# Reshaping an antibody Fv against a Eubacteriales phage protein

The surface covered by the antibody consisted of helices and neighboring loops, where hydrophobic side chains lay among acidic and other polar ones. It belonged to a phage protein from Eubacteriales. All structures and binding effects described here were computational predictions, not experimental measurements.

Target sequence: MIETVILEYLNQNLDVPVYMERPEKDIGEFVVLEKLGAGRTDHITKATFALQSFGNTLFRAAEINEEVKAAMDDLILLTEISRSQLNSDYNYTDTEKKRYRYQAVYDVTHY

Starting Fv: VH: QVQLQQSGPELEKPGASVKISCKASGYIFTRFNINWVKQSHGKSLEWIGLIYPSDGSTSYNQKFRGKATLTVDKSSSTAYMDLLSLTSEDSAVYFCARQSKLNGSFSYWGSGTPVTVSS VL: DIELTQSPAIMSASPGEKVTMTCSASSSVSYVHWYQQKSGTSPKRWIYDTSYLYSGVPGRFSGSGSGNSYSLTISSVEAEDDATYYCQQYNSLPATFGSGTKVEIK

Predicted starting complex, target first:
């Protein structure tokens, strides 16, 4: 599965842990990788991912988001990936749980 | 897996030089500083300096200027440290470490290279 | 250079005991990092920015402090905690490490 390839890559190229779902102990700094959807056209799969960067401050969440974007932009170094493009990113602070968070949405094309 | 594989133990005579290697794998080598640390007699840790592999820029602890020289080979994802004019005080274990961009801590450490300088 | 003084240099503990060690800086710093080193191995990332545990670090570990005074606490030690713990500052170059606190589990 492409999401496990991306998960392993991110854990190797970031200095915060990356999970595929929000951990039960929702403290500290981490990233959540979520596959939002996928489609297939001309034998090429296109998938959309959300990368949620959690920080101890808003500024830290923004800094983590910048490193996530840099790593995702380099995803094309993996043989499975033909394109990785930022769709959008924004402040996505969880005001209910008082957790600073940025979200980056990436469109990934893979074989 | 992120790995920093260091070259093996060195036994040298005073006045010699040694070149220690640190081969990075499992991540994009040019994205992270490589720091070097000396550990004398299994105790004190001393920061030697760092190198940024993308452009080869370095920062040294003044204590180690003239003693240590840091270089990289981007094509082989390998960092090097040359130790010059060895004395018994250079006998130690030398570590390379990948530095976190986010907090500055040394998040991954090499296996260590023991250097013994015999009298 | 900012000197980091760790205390005590060596301590013994029985399993289940609470252990606290200190790291004192010669000049005020904003945070310290902590590393664990077991005999014959490389240091391991442990705590960053004073109080945040790296992934895989047991929850019995905690860090605190500010300015000139920092501490690492193990709430209930286990046999696997037998190691030397080093504090580090990177606020001001050169980066410096404390002399270490060796925790021996009886």
């Amino acid at each position: 599965m492409i999401e496990t390839v991306i998960l392993e890559y991110l854990n190797q190229n970031l200095d915060v842990p990356v999970y595929m779902e929000r951990p039960e102990k929702d403290i500290g700094e981490f990233v959540v990788l979520e596959k939002l959807g996928a489609g297939r056209t001309d034998h090429i799969t296109k998938a959309t991912f959300a990368l949620q960067s959690f920080g101890n401050t808003l500024f830290r969440a923004a800094e983590i988001n910048e490193e996530v974007k840099a790593a995702m932009d380099d995803l094309i170094l993996l043989t499975e990936i033909s394109r990785s493009q930022l769709n959008s990113d924004y402040n996505y602070t969880d005001t209910e749980k008082k957790r600073y968070r940025y979200q980056a949405v990436y469109d990934v094309t893979h074989y | 897996q992120v790995q920093l594989q260091q070259s093996g133990p060195e036994l040298e005579k005073p006045g010699a030089s040694v070149k220690i290697s640190c081969k990075a794998s499992g991540y994009i080598f040019t994205r992270f500083n490589i720091n070097w640390v000396k550990q004398s007699h299994g105790k004190s840790l001393e920061w030697i300096g760092l190198i940024y592999p993308s452009d080869g820029s370095t920062s040294y602890n003044q204590k180690f200027r003239g003693k240590a020289t840091l270089t990289v080979d981007k094509s082989s994802s390998t960092a090097y440290m040359d130790l010059l004019s060895l004395t018994s005080e250079d006998s130690a274990v030398y570590f390379c470490a990948r530095q976190s961009k986010l907090n500055g801590s040394f998040s991954y450490w090499g296996s260590g290279t023991p250097v013994t300088v015999s009298s | 250079d900012i000197e980091l003084t760790q205390s005590p240099a060596i301590m013994s503990a029985s399993p289940g005991e609470k252990v606290t060690m200190t790291c004192s800086a010669s000049s005020s710093v904003s945070y310290v990092h902590w590393y664990q080193q077991k005999s014959g191995t490389s240091p391991k990332r442990w705590i960053y920015d004073t109080s945040y545990l790296y992934s895989g670090v047991p929850g019995r570990f905690s860090g605190s402090g500010s300015g000139n005074s920092y501490s690492l606490t193990i709430s209930s030690v286990e046999a696997e905690d037998d190691a030397t713990y080093y504090c580090q500052q990177y606020n001001s170059l050169p980066a410096t490490f404390g002399s270490g606190t060796k925790v021996e589990i009886k």

HC and LC mark the antibody's heavy and light chains, each numbered sequentially; residues without either label belong to the target. Each candidate was compared with the working design, the best one so far.

## HC Leu102Trp

The model suggested that HC Leu102Trp, in CDR-H3, hindered recognition of the target. The leucine had packed against target Ile64 and Glu67, while its backbone hydrogen-bonded to Arg60. Tryptophan gave no reliable pose, perhaps because its broad indole ring did not fit against this helix.

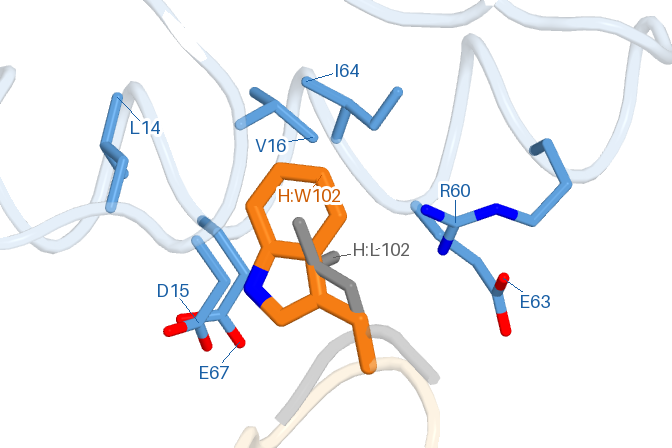
HC Leu102Trp near target Arg60, Ile64 and Glu67, with the old side chain gray, the new one orange and target residues blue. The close-ups each come from a single predicted structure, whose polar contacts are dashed; only those that persist from model to model count as bonds in the text.

## HC Ile28Gly

In the modelled complex, HC Ile28Gly was an affinity-reducing swap. This CDR-H1 isoleucine had rested against target Tyr9, Asp74 and Leu77, with a backbone hydrogen bond to Asn13. The candidate could not be placed confidently. Glycine removes the side chain and loosens the backbone, and either effect could have contributed.

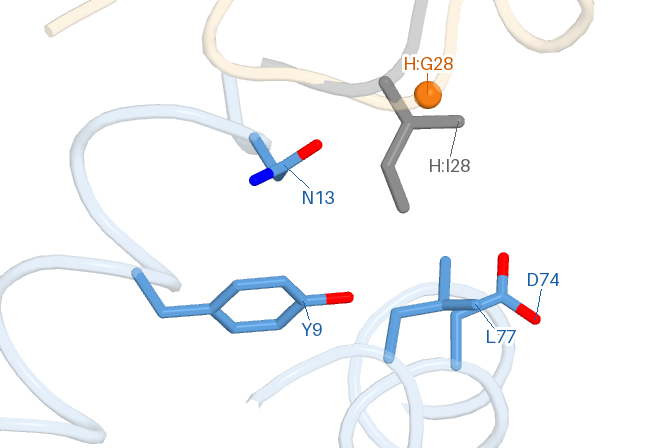
HC Ile28Gly beside target Tyr9, Asn13, Asp74 and Leu77.

## HC Tyr108Phe

For HC Tyr108Phe, in CDR-H3, predicted binding went down. The tyrosine had only grazed target Asn11, yet removing its hydroxyl left the pose uncertain. So faint a contact did not explain the loss.

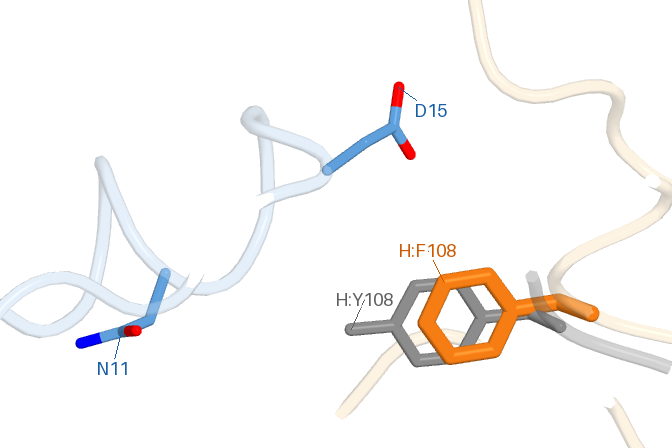
HC Tyr108Phe with target Asn11 and Asp15.

## HC Phe32Tyr and LC Tyr54Arg

With HC Phe32Tyr and LC Tyr54Arg together, computed binding was worse. The CDR-H1 phenylalanine had packed on target Asn13, and the CDR-L2 tyrosine had brushed Asp15. Arginine could in principle pair with that aspartate, but no dependable pose emerged, and this candidate could not separate the two effects.

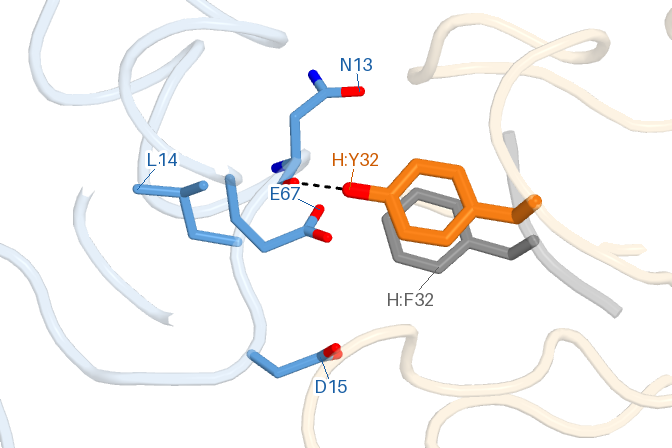
HC Phe32Tyr with target Asn13, Leu14, Asp15 and Glu67.

## HC Phe32Tyr

On its own, HC Phe32Tyr was predicted to bind probably more loosely than the working design. The pose was again unresolved, suggesting that the ring against target Asn13 had little room or no partner for an added hydroxyl. This swap sufficed for a loss, leaving the effect of LC Tyr54Arg unknown.

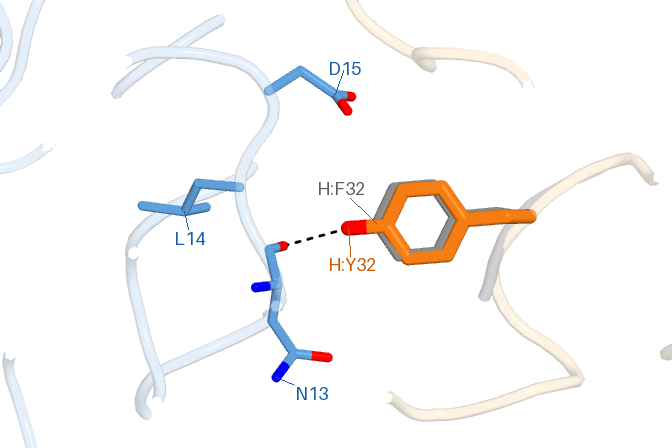
HC Phe32Tyr beside target Asn13, Leu14 and Asp15.

## LC Tyr52Pro

Against the working design, LC Tyr52Pro roughly tied on predicted affinity. The CDR-L2 tyrosine had packed on target Asn56, whereas proline kept no steady contact. Nearby, LC Asp49 gained a salt bridge with target Arg60, which may have compensated. The ring appeared dispensable, but the swap was not retained.

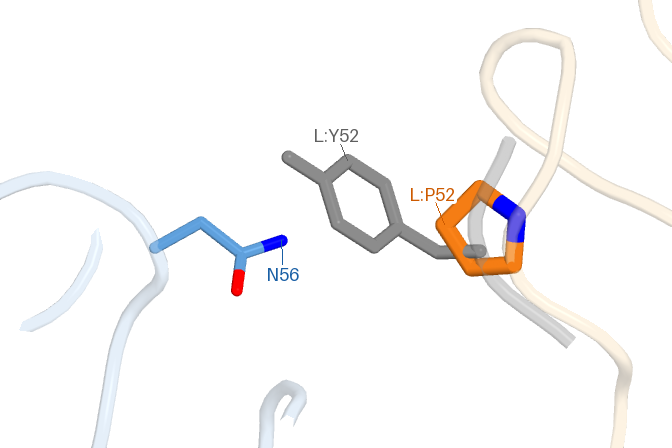
LC Tyr52Pro next to target Asn56.

## HC Ile28Thr

The model suggested that HC Ile28Thr impaired recognition. Threonine keeps isoleucine's branched shape but is shorter and polar, and it produced no trustworthy pose. Taken with glycine, this implied that the patch around target Tyr9 and Leu77 needed a substantial hydrophobic partner.

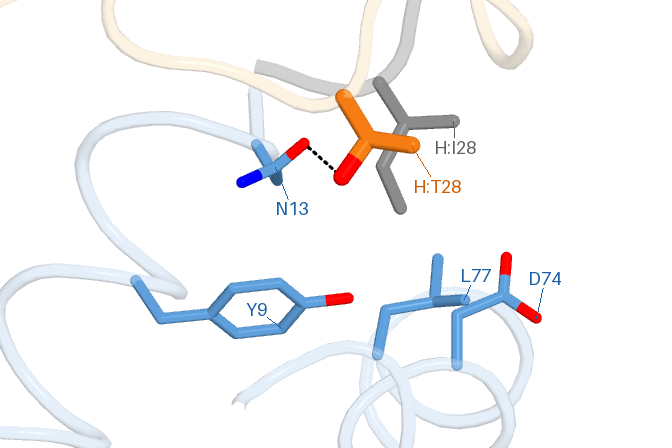
HC Ile28Thr with target Tyr9, Asn13, Asp74 and Leu77.

## HC Leu102Val

HC Leu102Val was computed to reduce affinity. No firm placement replaced the leucine's packing on target Ile64 and Glu67. Valine is hydrophobic but shorter and branched closer to the backbone, so hydrophobicity alone seemed insufficient.

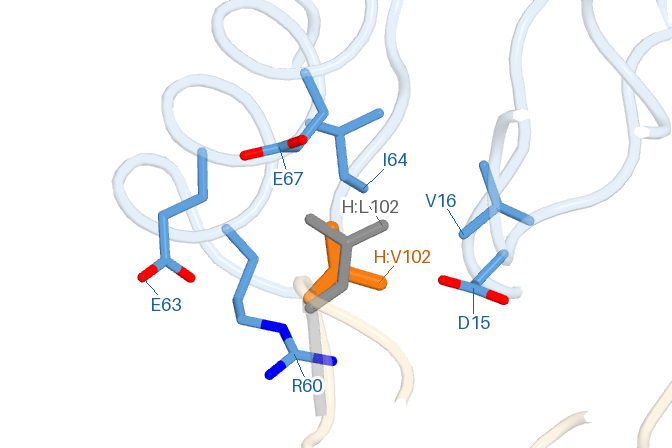
HC Leu102Val among target Val16, Arg60, Ile64 and Glu67.

## HC Leu102Asp

The prediction for HC Leu102Asp was that binding fell. The pose was unreliable here too. Aspartate branches like leucine, but in the same spot it would press a carboxylate against nonpolar target Ile64 and acidic Glu67, a plausible double penalty.

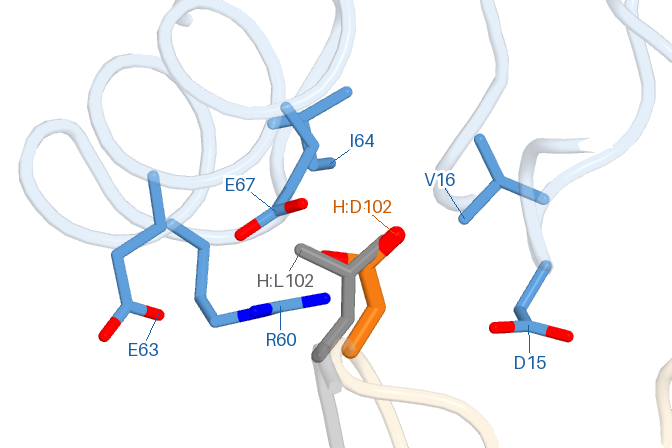
HC Leu102Asp near target Arg60, Glu63, Ile64 and Glu67.

## HC Ile28Thr and HC Phe32Glu

Under the paired swaps HC Ile28Thr and HC Phe32Glu, expected binding worsened. Both replaced hydrophobic CDR-H1 side chains, which had met target Tyr9, Asp74, Leu77 and Asn13, and the resulting pose was uncertain. Since threonine had already lost alone, glutamate's share could not be judged.

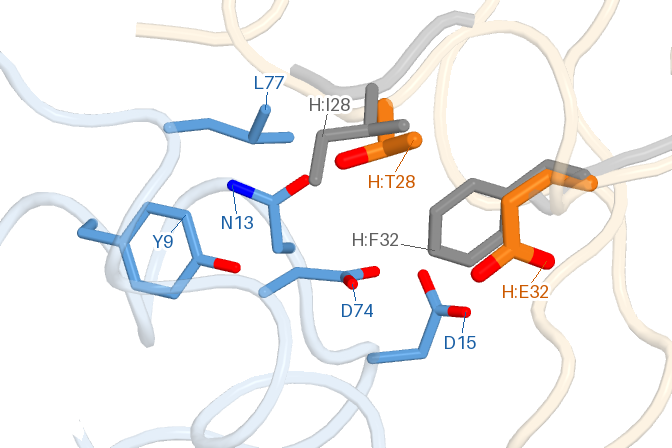
HC Ile28Thr and HC Phe32Glu, laid onto the earlier design's pose, with target Tyr9, Asn13, Asp15, Asp74 and Leu77.

## LC Tyr52Gln

LC Tyr52Gln was modelled as probably tighter than the working design. Tyrosine's packing on target Asn56 gave way to light contact with Gly28 and Asn56. A flexible amide may have suited this polar loop, although those slight contacts did not establish the cause. The candidate became the working design.

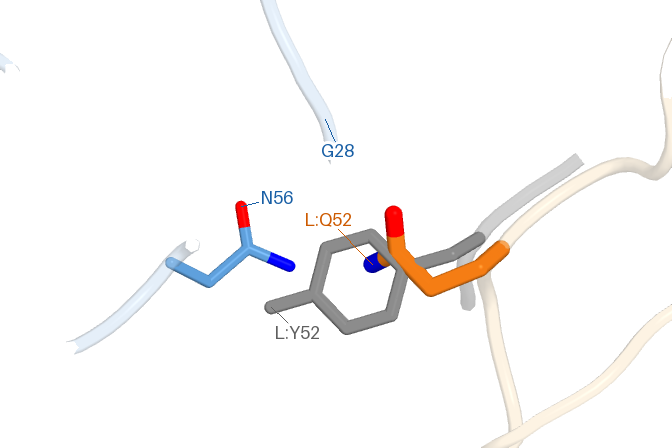
LC Tyr52Gln beside target Gly28 and Asn56.

## HC Leu102Phe

Against the new working design, HC Leu102Phe lost heavily on predicted affinity. The leucine here packed on target Val16 as well as Ile64 and Glu67; phenylalanine gave no credible pose. With larger, smaller and charged replacements all losing, the site appeared to select for leucine's shape as well as its nonpolar character.

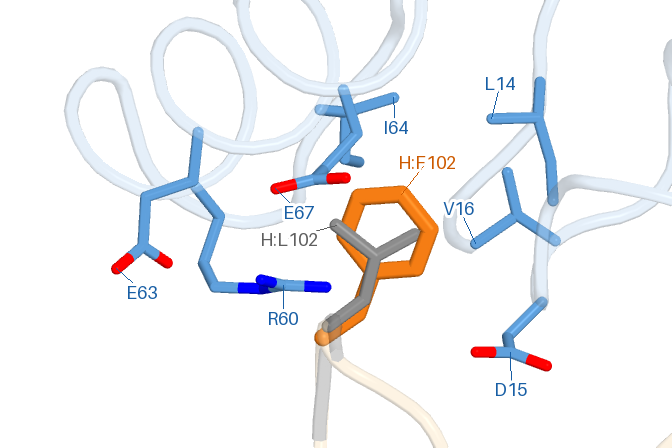
HC Leu102Phe among target Val16, Arg60, Ile64 and Glu67.

## HC Arg31Phe

According to the model, HC Arg31Phe hindered recognition. This CDR-H1 arginine had formed salt bridges with target Glu67 and Asp74 and packed on Ala71. Phenylalanine packed on Asn13 and Asp74 instead, while HC Ile28 lost its contact with Asp74. The new packing apparently could not repay the lost charge pairing.

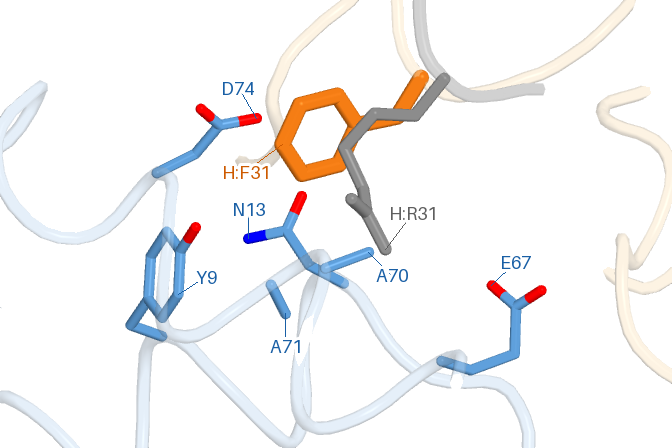
HC Arg31Phe with target Asn13, Glu67, Ala71 and Asp74.

## HC Gly26Tyr

In the predicted complex, HC Gly26Tyr was an affinity-enhancing swap. This CDR-H1 position only skimmed target Gln12 both before and after, so the contacts did not account for the gain. An effect on the loop's shape was possible. The tyrosine was carried forward.

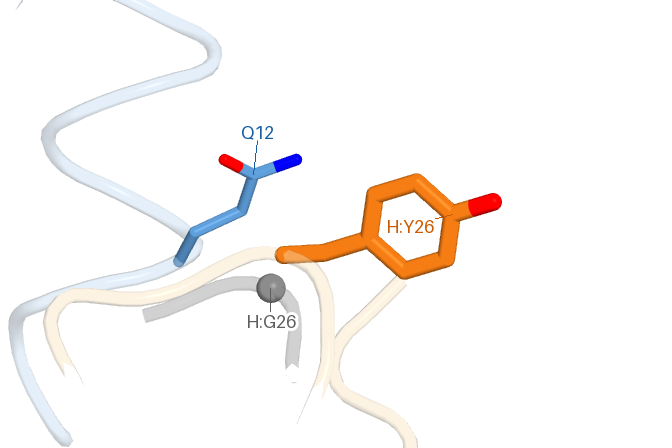
HC Gly26Tyr next to target Gln12.

## HC Lys101Glu

For HC Lys101Glu, computed binding went down. The CDR-H3 lysine had packed on target Glu67 and formed a salt bridge with it. Glutamate put a like charge there, presumably turning attraction into repulsion. A new salt bridge between LC Arg45 and target Asp15 did not rescue the candidate.

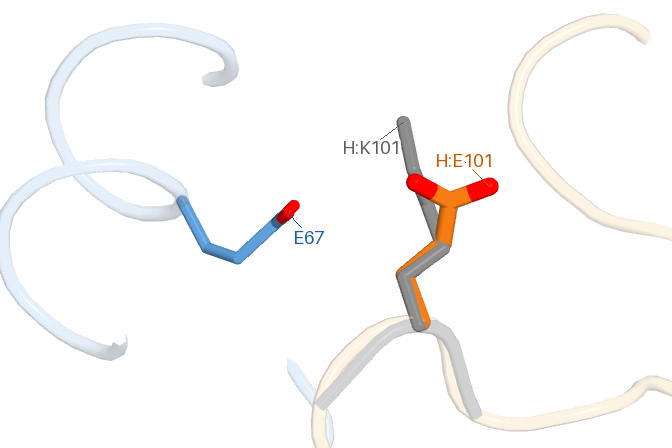
HC Lys101Glu beside target Glu67.

## HC Tyr27Gly

With HC Tyr27Gly, predicted binding was far worse. Tyrosine and glycine alike made only glancing contact with target Gln12 and Asn13, which left the large loss unexplained. An aromatic residue here often supports CDR-H1 from within, so its removal may have unsettled the loop bearing HC Ile28 and HC Arg31.

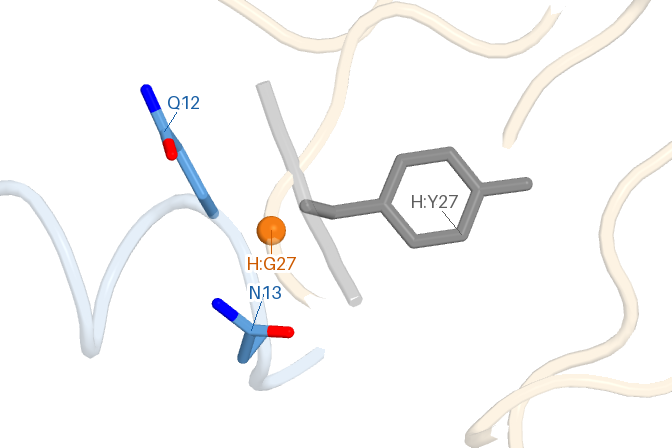
HC Tyr27Gly with target Gln12 and Asn13.

## LC Asp49Tyr

LC Asp49Tyr, in CDR-L2, was expected to bind probably more tightly than the working design. The aspartate had scarcely reached target Arg60, whereas tyrosine packed against it. An aromatic ring can lie along an arginine side chain, and this may have been worth more than a poorly engaged opposite charge. The swap joined the working design.

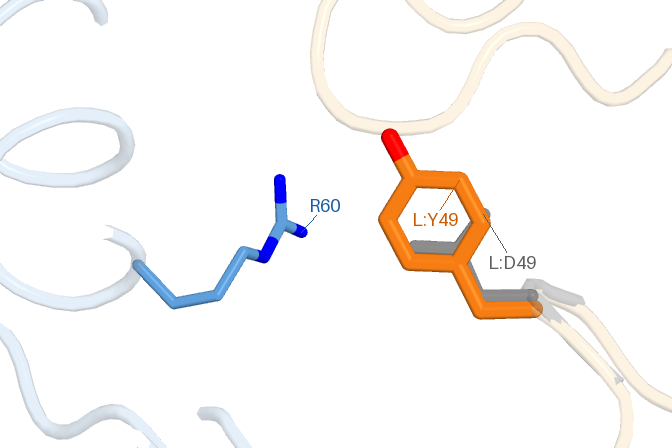
LC Asp49Tyr beside target Arg60.

## HC Ser54Glu and LC Ser55Trp

Against the working design, the candidate with HC Ser54Glu and LC Ser55Trp won on predicted affinity. HC position 54, in CDR-H2, made no lasting target contact with either side chain. In CDR-L2, serine had packed only on target Pro17, while tryptophan spread across Asp15, Val16 and Pro17. Elsewhere, HC Ile28 gained packing on Asp74, and HC Arg31 lost its contact with Ala71 and a hydrogen bond to the Ala70 backbone.

Broader coverage of the loop was a plausible source of the gain, but neither swap was tested alone. Both were kept.

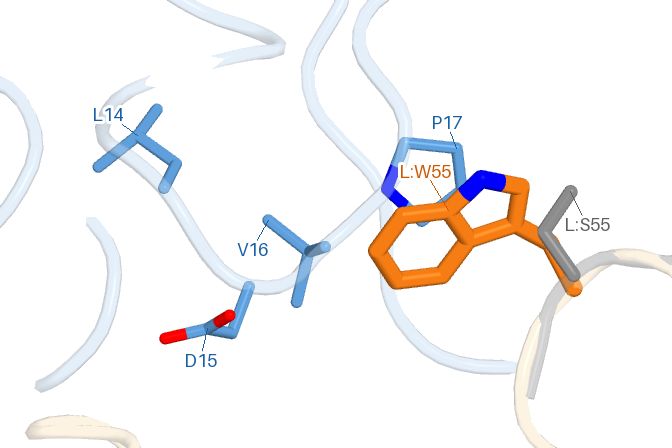
LC Ser55Trp with target Leu14, Asp15, Val16 and Pro17.

## The resulting design

The best design combined HC Gly26Tyr, HC Ser54Glu, LC Asp49Tyr, LC Tyr52Gln and LC Ser55Trp. Its predicted binding was far better than that of the starting Fv, and its interface was modelled with confidence.

Final Fv: VH: QVQLQQSGPELEKPGASVKISCKASYYIFTRFNINWVKQSHGKSLEWIGLIYPEDGSTSYNQKFRGKATLTVDKSSSTAYMDLLSLTSEDSAVYFCARQSKLNGSFSYWGSGTPVTVSS VL: DIELTQSPAIMSASPGEKVTMTCSASSSVSYVHWYQQKSGTSPKRWIYYTSQLYWGVPGRFSGSGSGNSYSLTISSVEAEDDATYYCQQYNSLPATFGSGTKVEIK

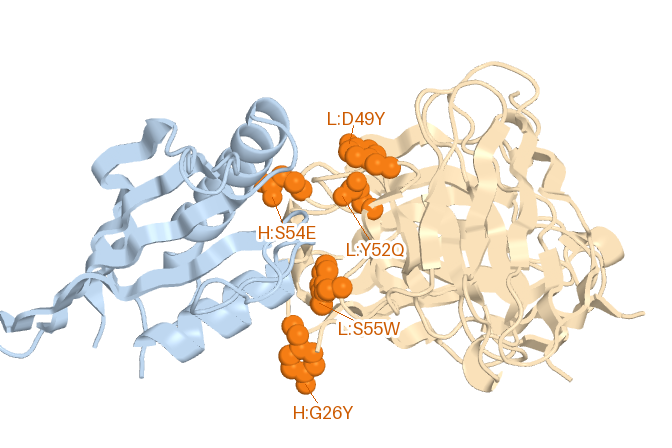
The whole final complex, with the target pale blue, the binder pale orange and side chains that differ from the start as orange spheres.

## What the target asked of a binder

The predictions favored well-fitted aliphatic side chains at two sites: HC Ile28 against target Tyr9 and Leu77, and HC Leu102 against Val16, Ile64 and Glu67. They also favored positive charges facing the acidic helix, with HC Arg31 finally paired to Asp74 and HC Lys101 to Glu67. HC Phe32 covered Asn13. Target Asp15 was held by HC Arg98, HC Ser100 and HC Ser107, none of which was varied.

In CDR-L2, the favored arrangement placed LC Tyr49 on target Arg60, LC Gln52 in a hydrogen bond with Asn56, and LC Trp55 over the loop from Asp15 to Pro17, though the tryptophan was never assessed separately. Tyrosine was preferred at HC positions 26, 27 and 108 despite little direct contact.

The predictions argued against shrinking HC Ile28, changing the size or polarity of HC Leu102, adding a hydroxyl to HC Phe32, stripping the ring from HC Tyr27, removing the charge of HC Arg31, or placing a negative charge beside target Glu67.